# A helical minibinder against NADH-quinone oxidoreductase subunit C

The binder covered a surface of bacterial NADH-quinone oxidoreductase subunit C made of a helical stretch, a short strand and neighbouring loops. Aromatic and aliphatic side chains lay there among charged groups and exposed backbone. All structures and outcomes described here came from calculation, not from experiment.

Target sequence: MNTALSTLKNKFPGISEEAATGCQIVPAQDIKEACLFLKESLGFAHLMCLTSIDYKDNLALVYNLYSYKAKEKAALKVFLDRNNPAVDSVAEIWRGADWHEREAFDMMGINFLGHPDLRRILLPDDWTGHPLRKDYAREGLEPMPHI

Starting binder, 69 residues: SERELRVRLLTILLRRVIERFDSYSEDDKIQAKELYGQRIAAAEAGGGVPEAFRRAAQEFRAVIARWEQ

Folding the sequences together gives this model.
Amino acid sequence: MNTALSTLKNKFPGISEEAATGCQIVPAQDIKEACLFLKESLGFAHLMCLTSIDYKDNLALVYNLYSYKAKEKAALKVFLDRNNPAVDSVAEIWRGADWHEREAFDMMGINFLGHPDLRRILLPDDWTGHPLRKDYAREGLEPMPHI
Amino acid sequence: SERELRVRLLTILLRRVIERFDSYSEDDKIQAKELYGQRIAAAEAGGGVPEAFRRAAQEFRAVIARWEQ
């Protein structure tokens, strides 16, 4: 375990490690504070990507972060209730999160609290539902355009 | 494979971005260029991308070039 992750876990004792992936499992209520700590105190200035996952029983977000100063990567994972998926926005921490979060909202229906303009960017504003959800086709909703 | 599925998904998302690009605000256009430009480059670096992806990537680059003129 690197020094940055040890420091993070000491600051946020609710964080645990997912052994198979090395992702740090962060309670949803702690994600914004954990991200701010990683950026401001530990030098993780770059959000490399923000990935949303539908595990059927719940949803998840994975934040892949990088510190050029430490030459280290960190991966944070947050589990969300699939029926009311909400988490604080990190767009004020990393500007690049703005569009990542809008994409996840558009495709998966995750509500990013405090996001300055959480609106669809891929589908029309009047589109019903969130097409990358695994239960989307069962709801009888319009299929996403195919390639 | 997992990579093939990711590239097919990226192709679909690219076509949506291309279709809506002109309606984006200037800030949204900048973010779309940065995010999807990086995703295209990563997919191409892996080699062997499908023809549908190549066409979408080429069209995306043309949309960006026209906007930047």
């Amino acid at each position: 375990m690197n020094t940055a992750l040890s420091t993070l876990k000491n600051k946020f004792p609710g964080i645990s490690e997912e052994a198979a992936t090395g992702c740090q499992i962060v309670p949803a209520q702690d994600i914004k504070e954990a991200c701010l700590f990683l950026k401001e105190s530990l030098g993780f200035a770059h959000l490399m990507c923000l990935t949303s996952i539908d595990y059927k029983d719940n949803l998840a977000l994975v934040y892949n972060l990088y510190s050029y100063k430490a030459k280290e990567k960190a991966a944070l994972k947050v589990f969300l209730d699939r029926n009311n998926p909400a988490v604080d926005s990190v767009a004020e921490i990393w500007r690049g999160a703005d569009w990542h979060e809008r994409e996840a909202f558009d495709m998966m229906g995750i509500n990013f609290l405090g996001h300055p303009d959480l609106r669809r960017i891929l589908l029309p504003d009047d589109w019903t539902g969130h097409p990358l959800r695994k239960d989307y086709a069962r709801e009888g909703l319009e299929p996403m355009p195919h390639i | 494979s997992e990579r093939e599925l990711r590239v097919r998904l990226l192709t679909i998302l690219l076509r949506r971005v291309i279709e809506r690009f002109d309606s984006y605000s200037e800030d949204d256009k900048i973010q779309a260029k940065e995010l999807y430009g990086q995703r295209i480059a990563a997919a191409e670096a892996g080699g062997g991308v499908p023809e549908a992806f190549r066409r979408a990537a080429q069209e995306f680059r043309a949309v960006i070039a026209r906007w930047e003129q």

At the outset, the binder's first helix lay along the target's loop residues Leu122, Leu132, Met144 and Ile147, while its second helix faced the target's Trp99 and Glu103. Each trial mutated the working design, the best found up to that point, and was compared with it.

1. Mutating glutamine 31 to valine was predicted to impair binding. In the binder's second helix, Gln31 had rested against the target's Asp98 and Trp99 and hydrogen-bonded to the Trp99 backbone. The variant could not be placed reliably, perhaps because valine is short, branched and without a polar tip. Glutamine was retained.

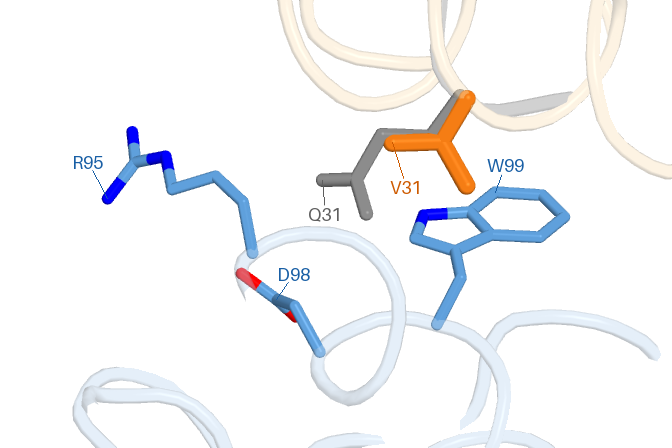
Glutamine 31 to valine, overlaid on the earlier pose near Arg95, Asp98 and Trp99, with the old side chain gray, the new one orange and target residues blue. Throughout, dashed lines are the polar contacts of just the one model drawn; the text follows the consensus of the predictions, so the two can differ.

2. With leucine 13 changed to methionine, the design was expected to be a stronger binder. This first-helix leucine had only grazed the target, whereas methionine settled against its Glu103 and Leu122, probably helped by a longer, more flexible chain. The binder's Arg20 also gained a salt bridge to the target's Asp125, although Gln31 lost its backbone hydrogen bond. This became the working design.

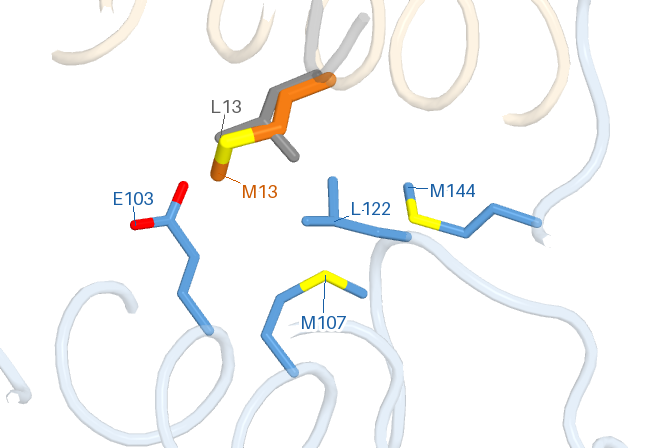
Leucine 13 to methionine, with the target's Glu103, Met107, Leu122 and Met144.

3. Arginine 20 to asparagine, together with glutamine 31 to glutamate, was predicted to impair binding severely. Besides its salt bridge, Arg20 in the first helix had hydrogen-bonded to the target backbone at Arg120 and Leu123. Gln31 now had a hydrogen bond to the target's Asp98. No dependable pose emerged: asparagine may have fallen short of the loop, and glutamate may have repelled Asp98. Neither was kept.

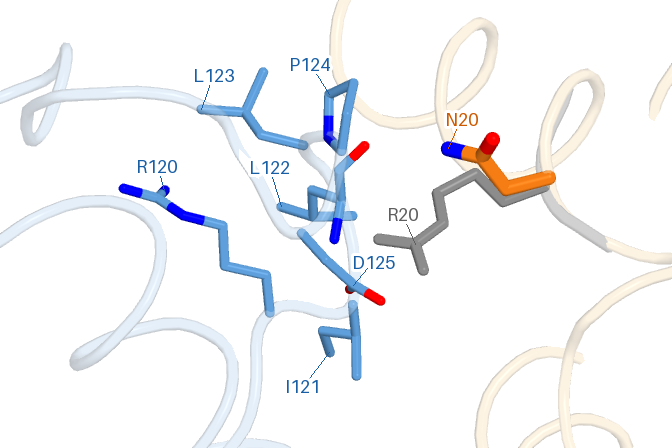
Arginine 20 to asparagine, overlaid on the earlier pose beside target residues Arg120 to Asp125.

4. The next trial combined leucine 9 to lysine, arginine 20 to isoleucine and leucine 35 to aspartate, giving what was expected to be a much weaker binder. Leu9 in the first helix had touched the target's Leu132, and Leu35 in the second its Trp99. Putting charges at these nonpolar contacts while removing the arginine's polar bonds offered several possible causes. The arrangement of the complex was uncertain, and the set was dropped.

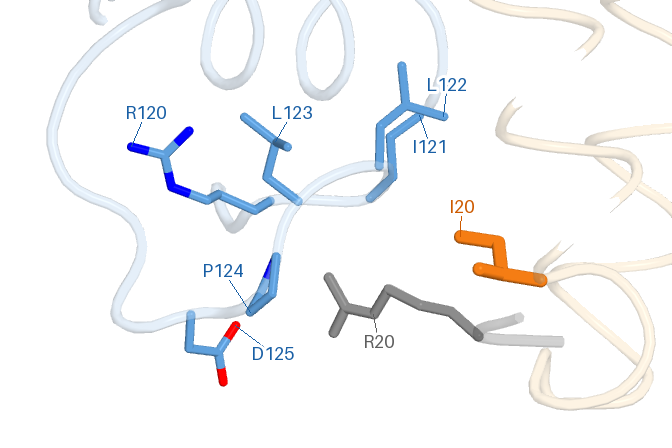
Arginine 20 to isoleucine, with the target loop from Arg120 to Asp125.

5. A large loss of binding was predicted for arginine 15 to alanine, aspartate 28 to arginine and glutamine 31 to methionine. Arg15 in the first helix had bonded to the backbone of the target's Ile147. Asp28 in the second had hydrogen-bonded to the target's Trp99 and paired with its Arg102 and Arg119, so reversing this charge plausibly caused repulsion. Without a trustworthy pose the effects could not be separated, and the working design stood.

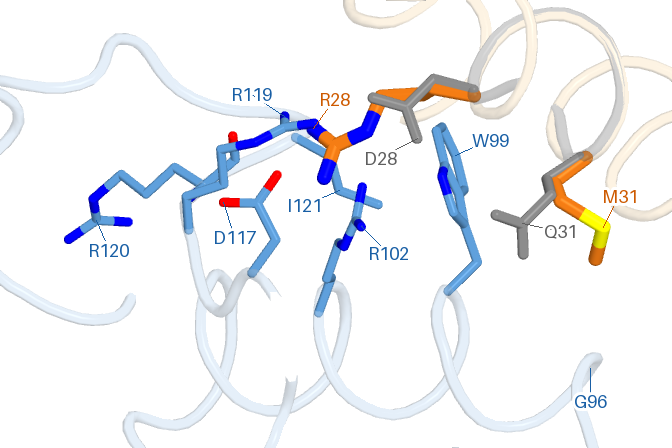
Aspartate 28 to arginine and glutamine 31 to methionine, overlaid on the earlier pose near the target's Trp99, Arg102 and Arg119.

6. Arginine 15 to tyrosine, arginine 20 to leucine and aspartate 28 to glutamate were together predicted to impair binding sharply. Both arginines had donated hydrogen bonds to the target backbone, which leucine cannot do and tyrosine does with different geometry. Glutamate preserved the charge facing the target's Arg102 but lengthened the side chain. The variant found no well-defined position and was discarded.

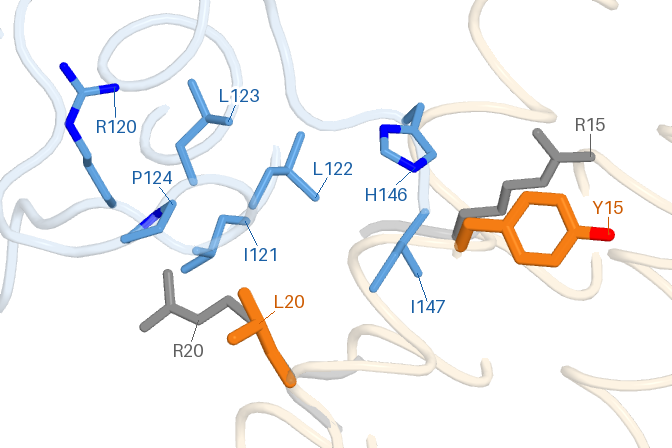
Arginine 20 to leucine and arginine 15 to tyrosine, overlaid on the earlier pose near the target's Leu122, Leu123 and Ile147.

7. Pairing arginine 20 to leucine with glutamine 31 to asparagine gave a design expected to be a far weaker binder. Leucine could not replace the arginine's bonds to the target's Arg120, Leu123 and Asp125, while asparagine kept a shorter amide for the site beside its Asp98 and Trp99. The pose was again unreliable, and the pair was rejected. Every replacement of Arg20 had fared badly, though always in company with other mutations.

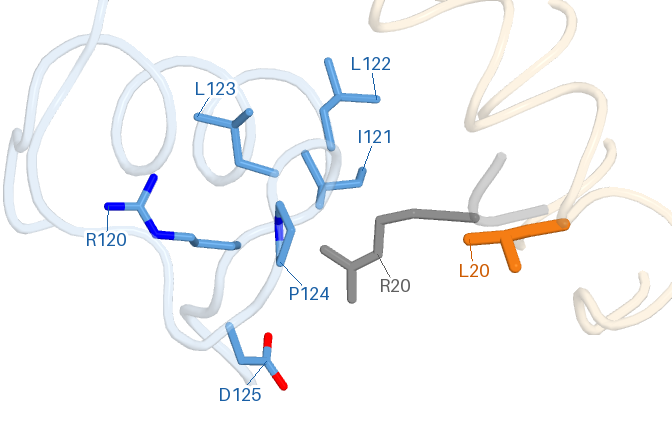
Arginine 20 to leucine, alongside target residues Arg120 to Asp125.

8. Isoleucine 12 to glutamate, glutamate 19 to lysine and glutamine 31 to asparagine were jointly predicted to improve binding. In the first helix, position 12 gave up its contact with the target's Met144 and only brushed Leu122, while position 19 stayed clear of the target. Asn31 remained against the target's Trp99 but lacked the bond to Asp98. The binder shifted, bringing its Glu2, Leu5 and Arg6 to the target's Lys134, Leu132 and Ser52, respectively. The gain may have come from this repositioning, and all three mutations were carried forward. Asparagine's tolerance here cast more suspicion on the loss of Arg20 in trial 7.

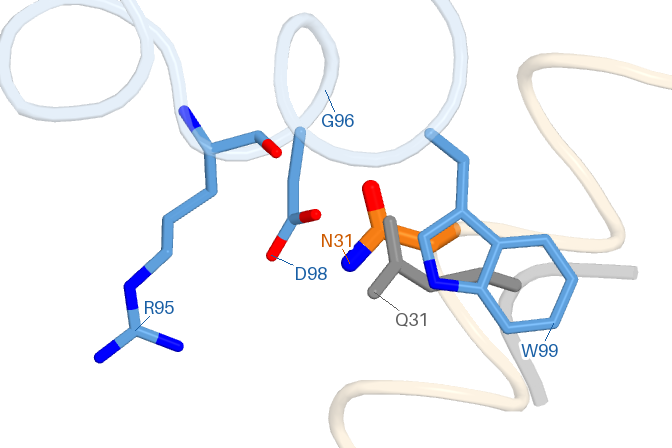
Glutamine 31 to asparagine, with the target's Arg95, Gly96, Asp98 and Trp99.

9. Changing tyrosine 36 to alanine and alanine 41 to aspartate yielded a design expected to be a stronger binder. Both lay in the second helix. Tyr36 had leaned on the target's Trp99, but neither new residue made a lasting contact. Instead, the binder's Val17 met Trp99, and its Leu9 left the target's Leu132 for Met107. Removing the bulky ring may have let the helices settle differently, although the mutations were not tested separately. Both entered the working design.

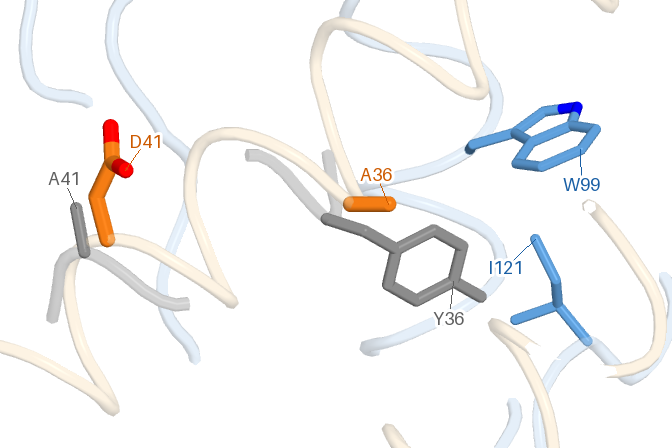
Tyrosine 36 to alanine and alanine 41 to aspartate, with the target's Trp99 and Ile121.

10. Leucine 9 to isoleucine, tyrosine 24 to methionine and arginine 55 to alanine were predicted to impair binding greatly. Leu9 had been nestled among the target's Met107, Leu122, Leu123 and Ile147, where isoleucine's different branching may have fitted poorly. Tyr24, in the loop after the first helix, had touched the target's Trp99, while Arg55 in the third helix had no regular partner on the target. No credible complex was obtained, and none was kept.

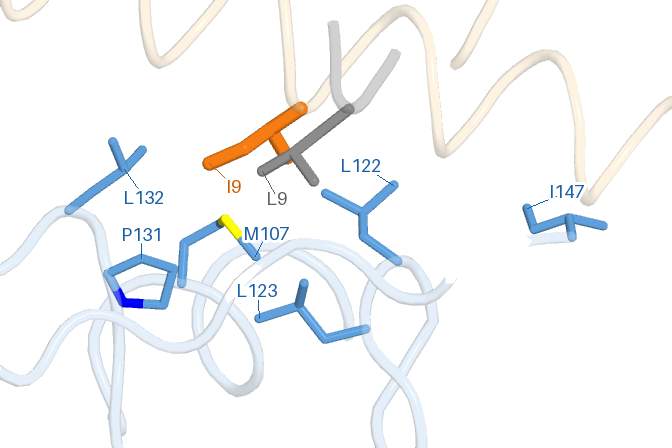
Leucine 9 to isoleucine, among the target's Met107, Leu122, Leu123 and Ile147.

11. With valine 17 to phenylalanine and glutamate 34 to tryptophan, the design was expected to be a much weaker binder. Val17 in the first helix had sat against the target's Trp99, and Glu34 in the second had skimmed its Gly96 and His100. The large rings may have crowded the interface, though the pose was too uncertain to show this. The working design was unchanged.

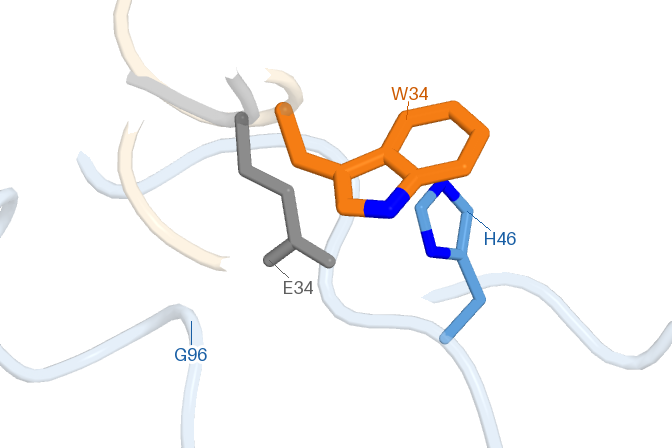
Glutamate 34 to tryptophan, overlaid on the earlier pose near the target's His46 and Gly96.

12. Glutamate 51 to proline left predicted binding essentially unchanged. Neither residue engaged the target from this third-helix position. Proline often disturbs helices but appeared to be tolerated here. Glutamate was retained.

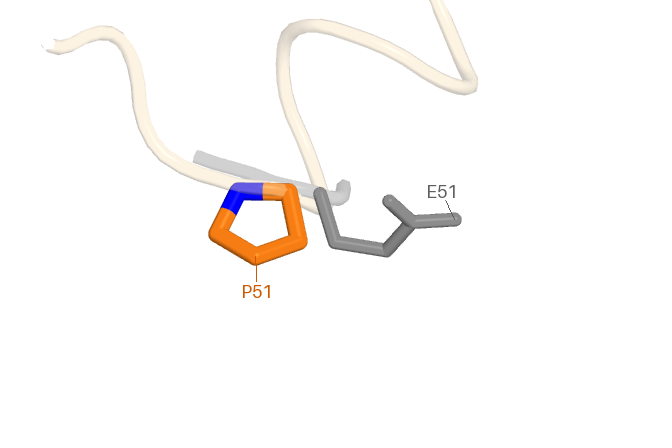
Glutamate 51 to proline, with no target residue near enough to be drawn.

13. On its own, arginine 6 to asparagine was predicted to impair binding markedly. This first-helix position touched the target's Leu132 both before and after. Elsewhere, the binder's Glu12 and Met13 lost contact with the target's Ile147 and Ile121, and Asn31 lost a bond to its Arg95 backbone, while Gln38 and Arg39 gained contacts. A small polar side chain perhaps filled the site less well, but the contacts did not explain the size of the loss. The mutation was dropped.

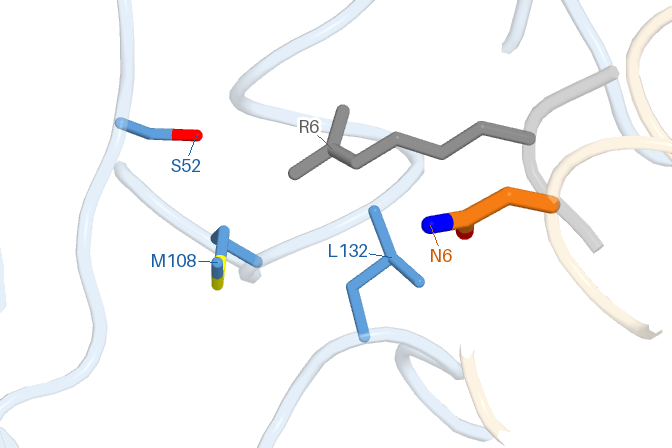
Arginine 6 to asparagine, with the target's Ser52, Met108 and Leu132.

14. A far weaker binder was expected from glutamate 2 to aspartate, glutamine 38 to valine and arginine 39 to glutamate. Glu2 had touched the target's Leu132, and Gln38 in the second helix its Cys49. Arg39 had bonded to the target's Leu50 backbone and formed a salt bridge with Glu103. Setting one glutamate against another was a likely liability, but the shorter residues could also have contributed. The variant had no reliable placement and was set aside.

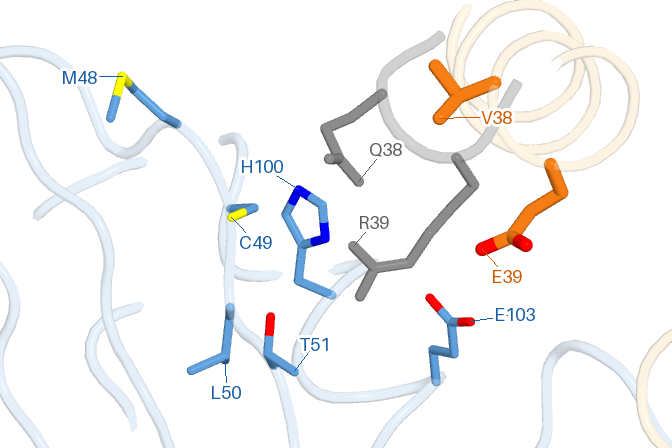
Arginine 39 to glutamate and glutamine 38 to valine, with the target's Cys49, Leu50, His100 and Glu103.

15. Leucine 5 to lysine with leucine 9 to glutamate was predicted to impair binding severely. In the first helix, Leu5 had rested on the target's Pro145 and Leu9 in its hydrophobic cluster around Met107 and Leu123. Burying charges there would probably cost hydration with little in return. The pose could not be established, and both leucines stayed.

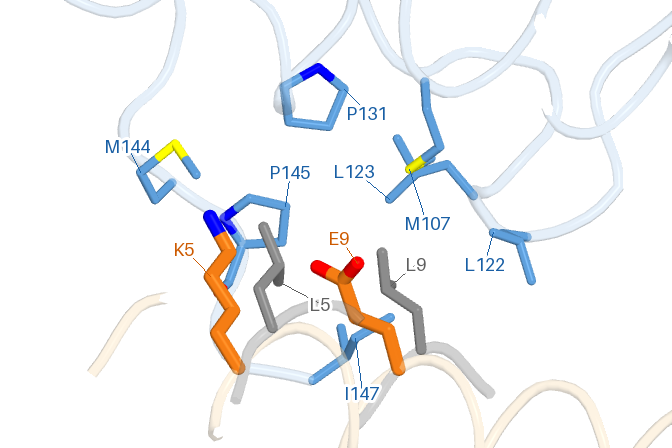
Leucine 9 to glutamate and leucine 5 to lysine, overlaid on the earlier pose near the target's Met107, Leu123, Pro145 and Ile147.

16. Arginine 6 to phenylalanine, combined with tyrosine 24 to leucine, was predicted to improve binding. Where arginine had touched the target's Leu132, the ring lay against its Glu103 and Leu122. Leu24 gave up the tyrosine's contact with Trp99, and the binder's Glu2 regained a salt bridge to the target's Lys134 that had lapsed in trial 9. Together with trial 13, this suggested that position 6 needed bulk more than charge, though phenylalanine was not tested alone. Both mutations were kept.

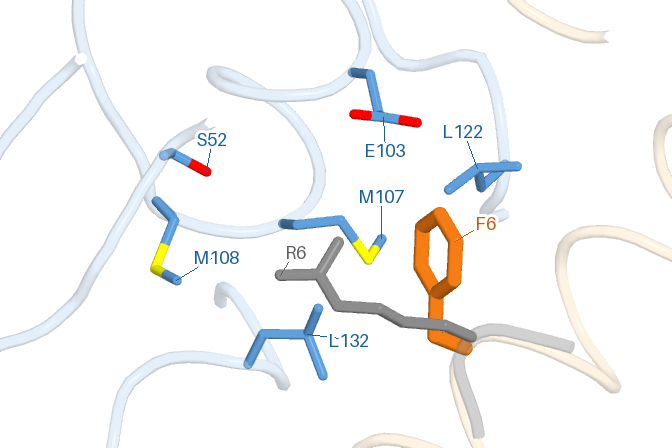
Arginine 6 to phenylalanine, with the target's Glu103, Met107, Leu122 and Leu132.

The design from trial 16 was the best overall and was expected to be a much stronger binder than the start, with a confidently modelled interface. It carried the mutations from trials 2, 8, 9 and 16.

Final binder: SERELFVRLLTEMLRRVIKRFDSLSEDDKINAKELAGQRIDAAEAGGGVPEAFRRAAQEFRAVIARWEQ

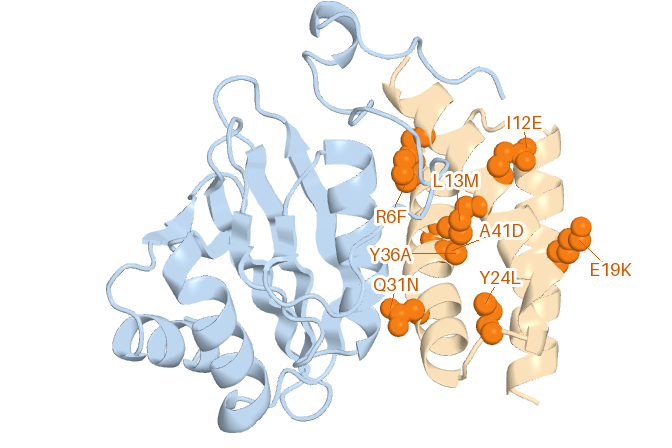
The final complex, with the target pale blue, the binder pale orange and side chains that differ from the start as orange spheres.

The predictions favored a nonpolar face on the binder's first helix: Leu5 against the target's Met144, bulky Phe6 and flexible Met13 against its Leu122, and Leu9 among its Met107, Leu123 and Ile147. Around the target's Trp99 they favored the modest side chains of the binder's Val17, Ala32 and Leu35, with Asp28 and Asn31 supplying hydrogen bonds. Complementary charges completed the interface, the binder's Glu2, Asp27 and Arg39 meeting the target's Lys134, Arg95 and Glu103, while the binder's Arg16 bonded to the target backbone at Ile121 and Leu122.

The clearest things to avoid were asparagine at binder position 6 and valine at 31, each tested alone. Evidence from combined mutations also argued against charges at 5, 9 and 35, charge reversal at 28 and 39, large rings at 17 and 34, and replacing Arg20, although that residue was not among the final contacts.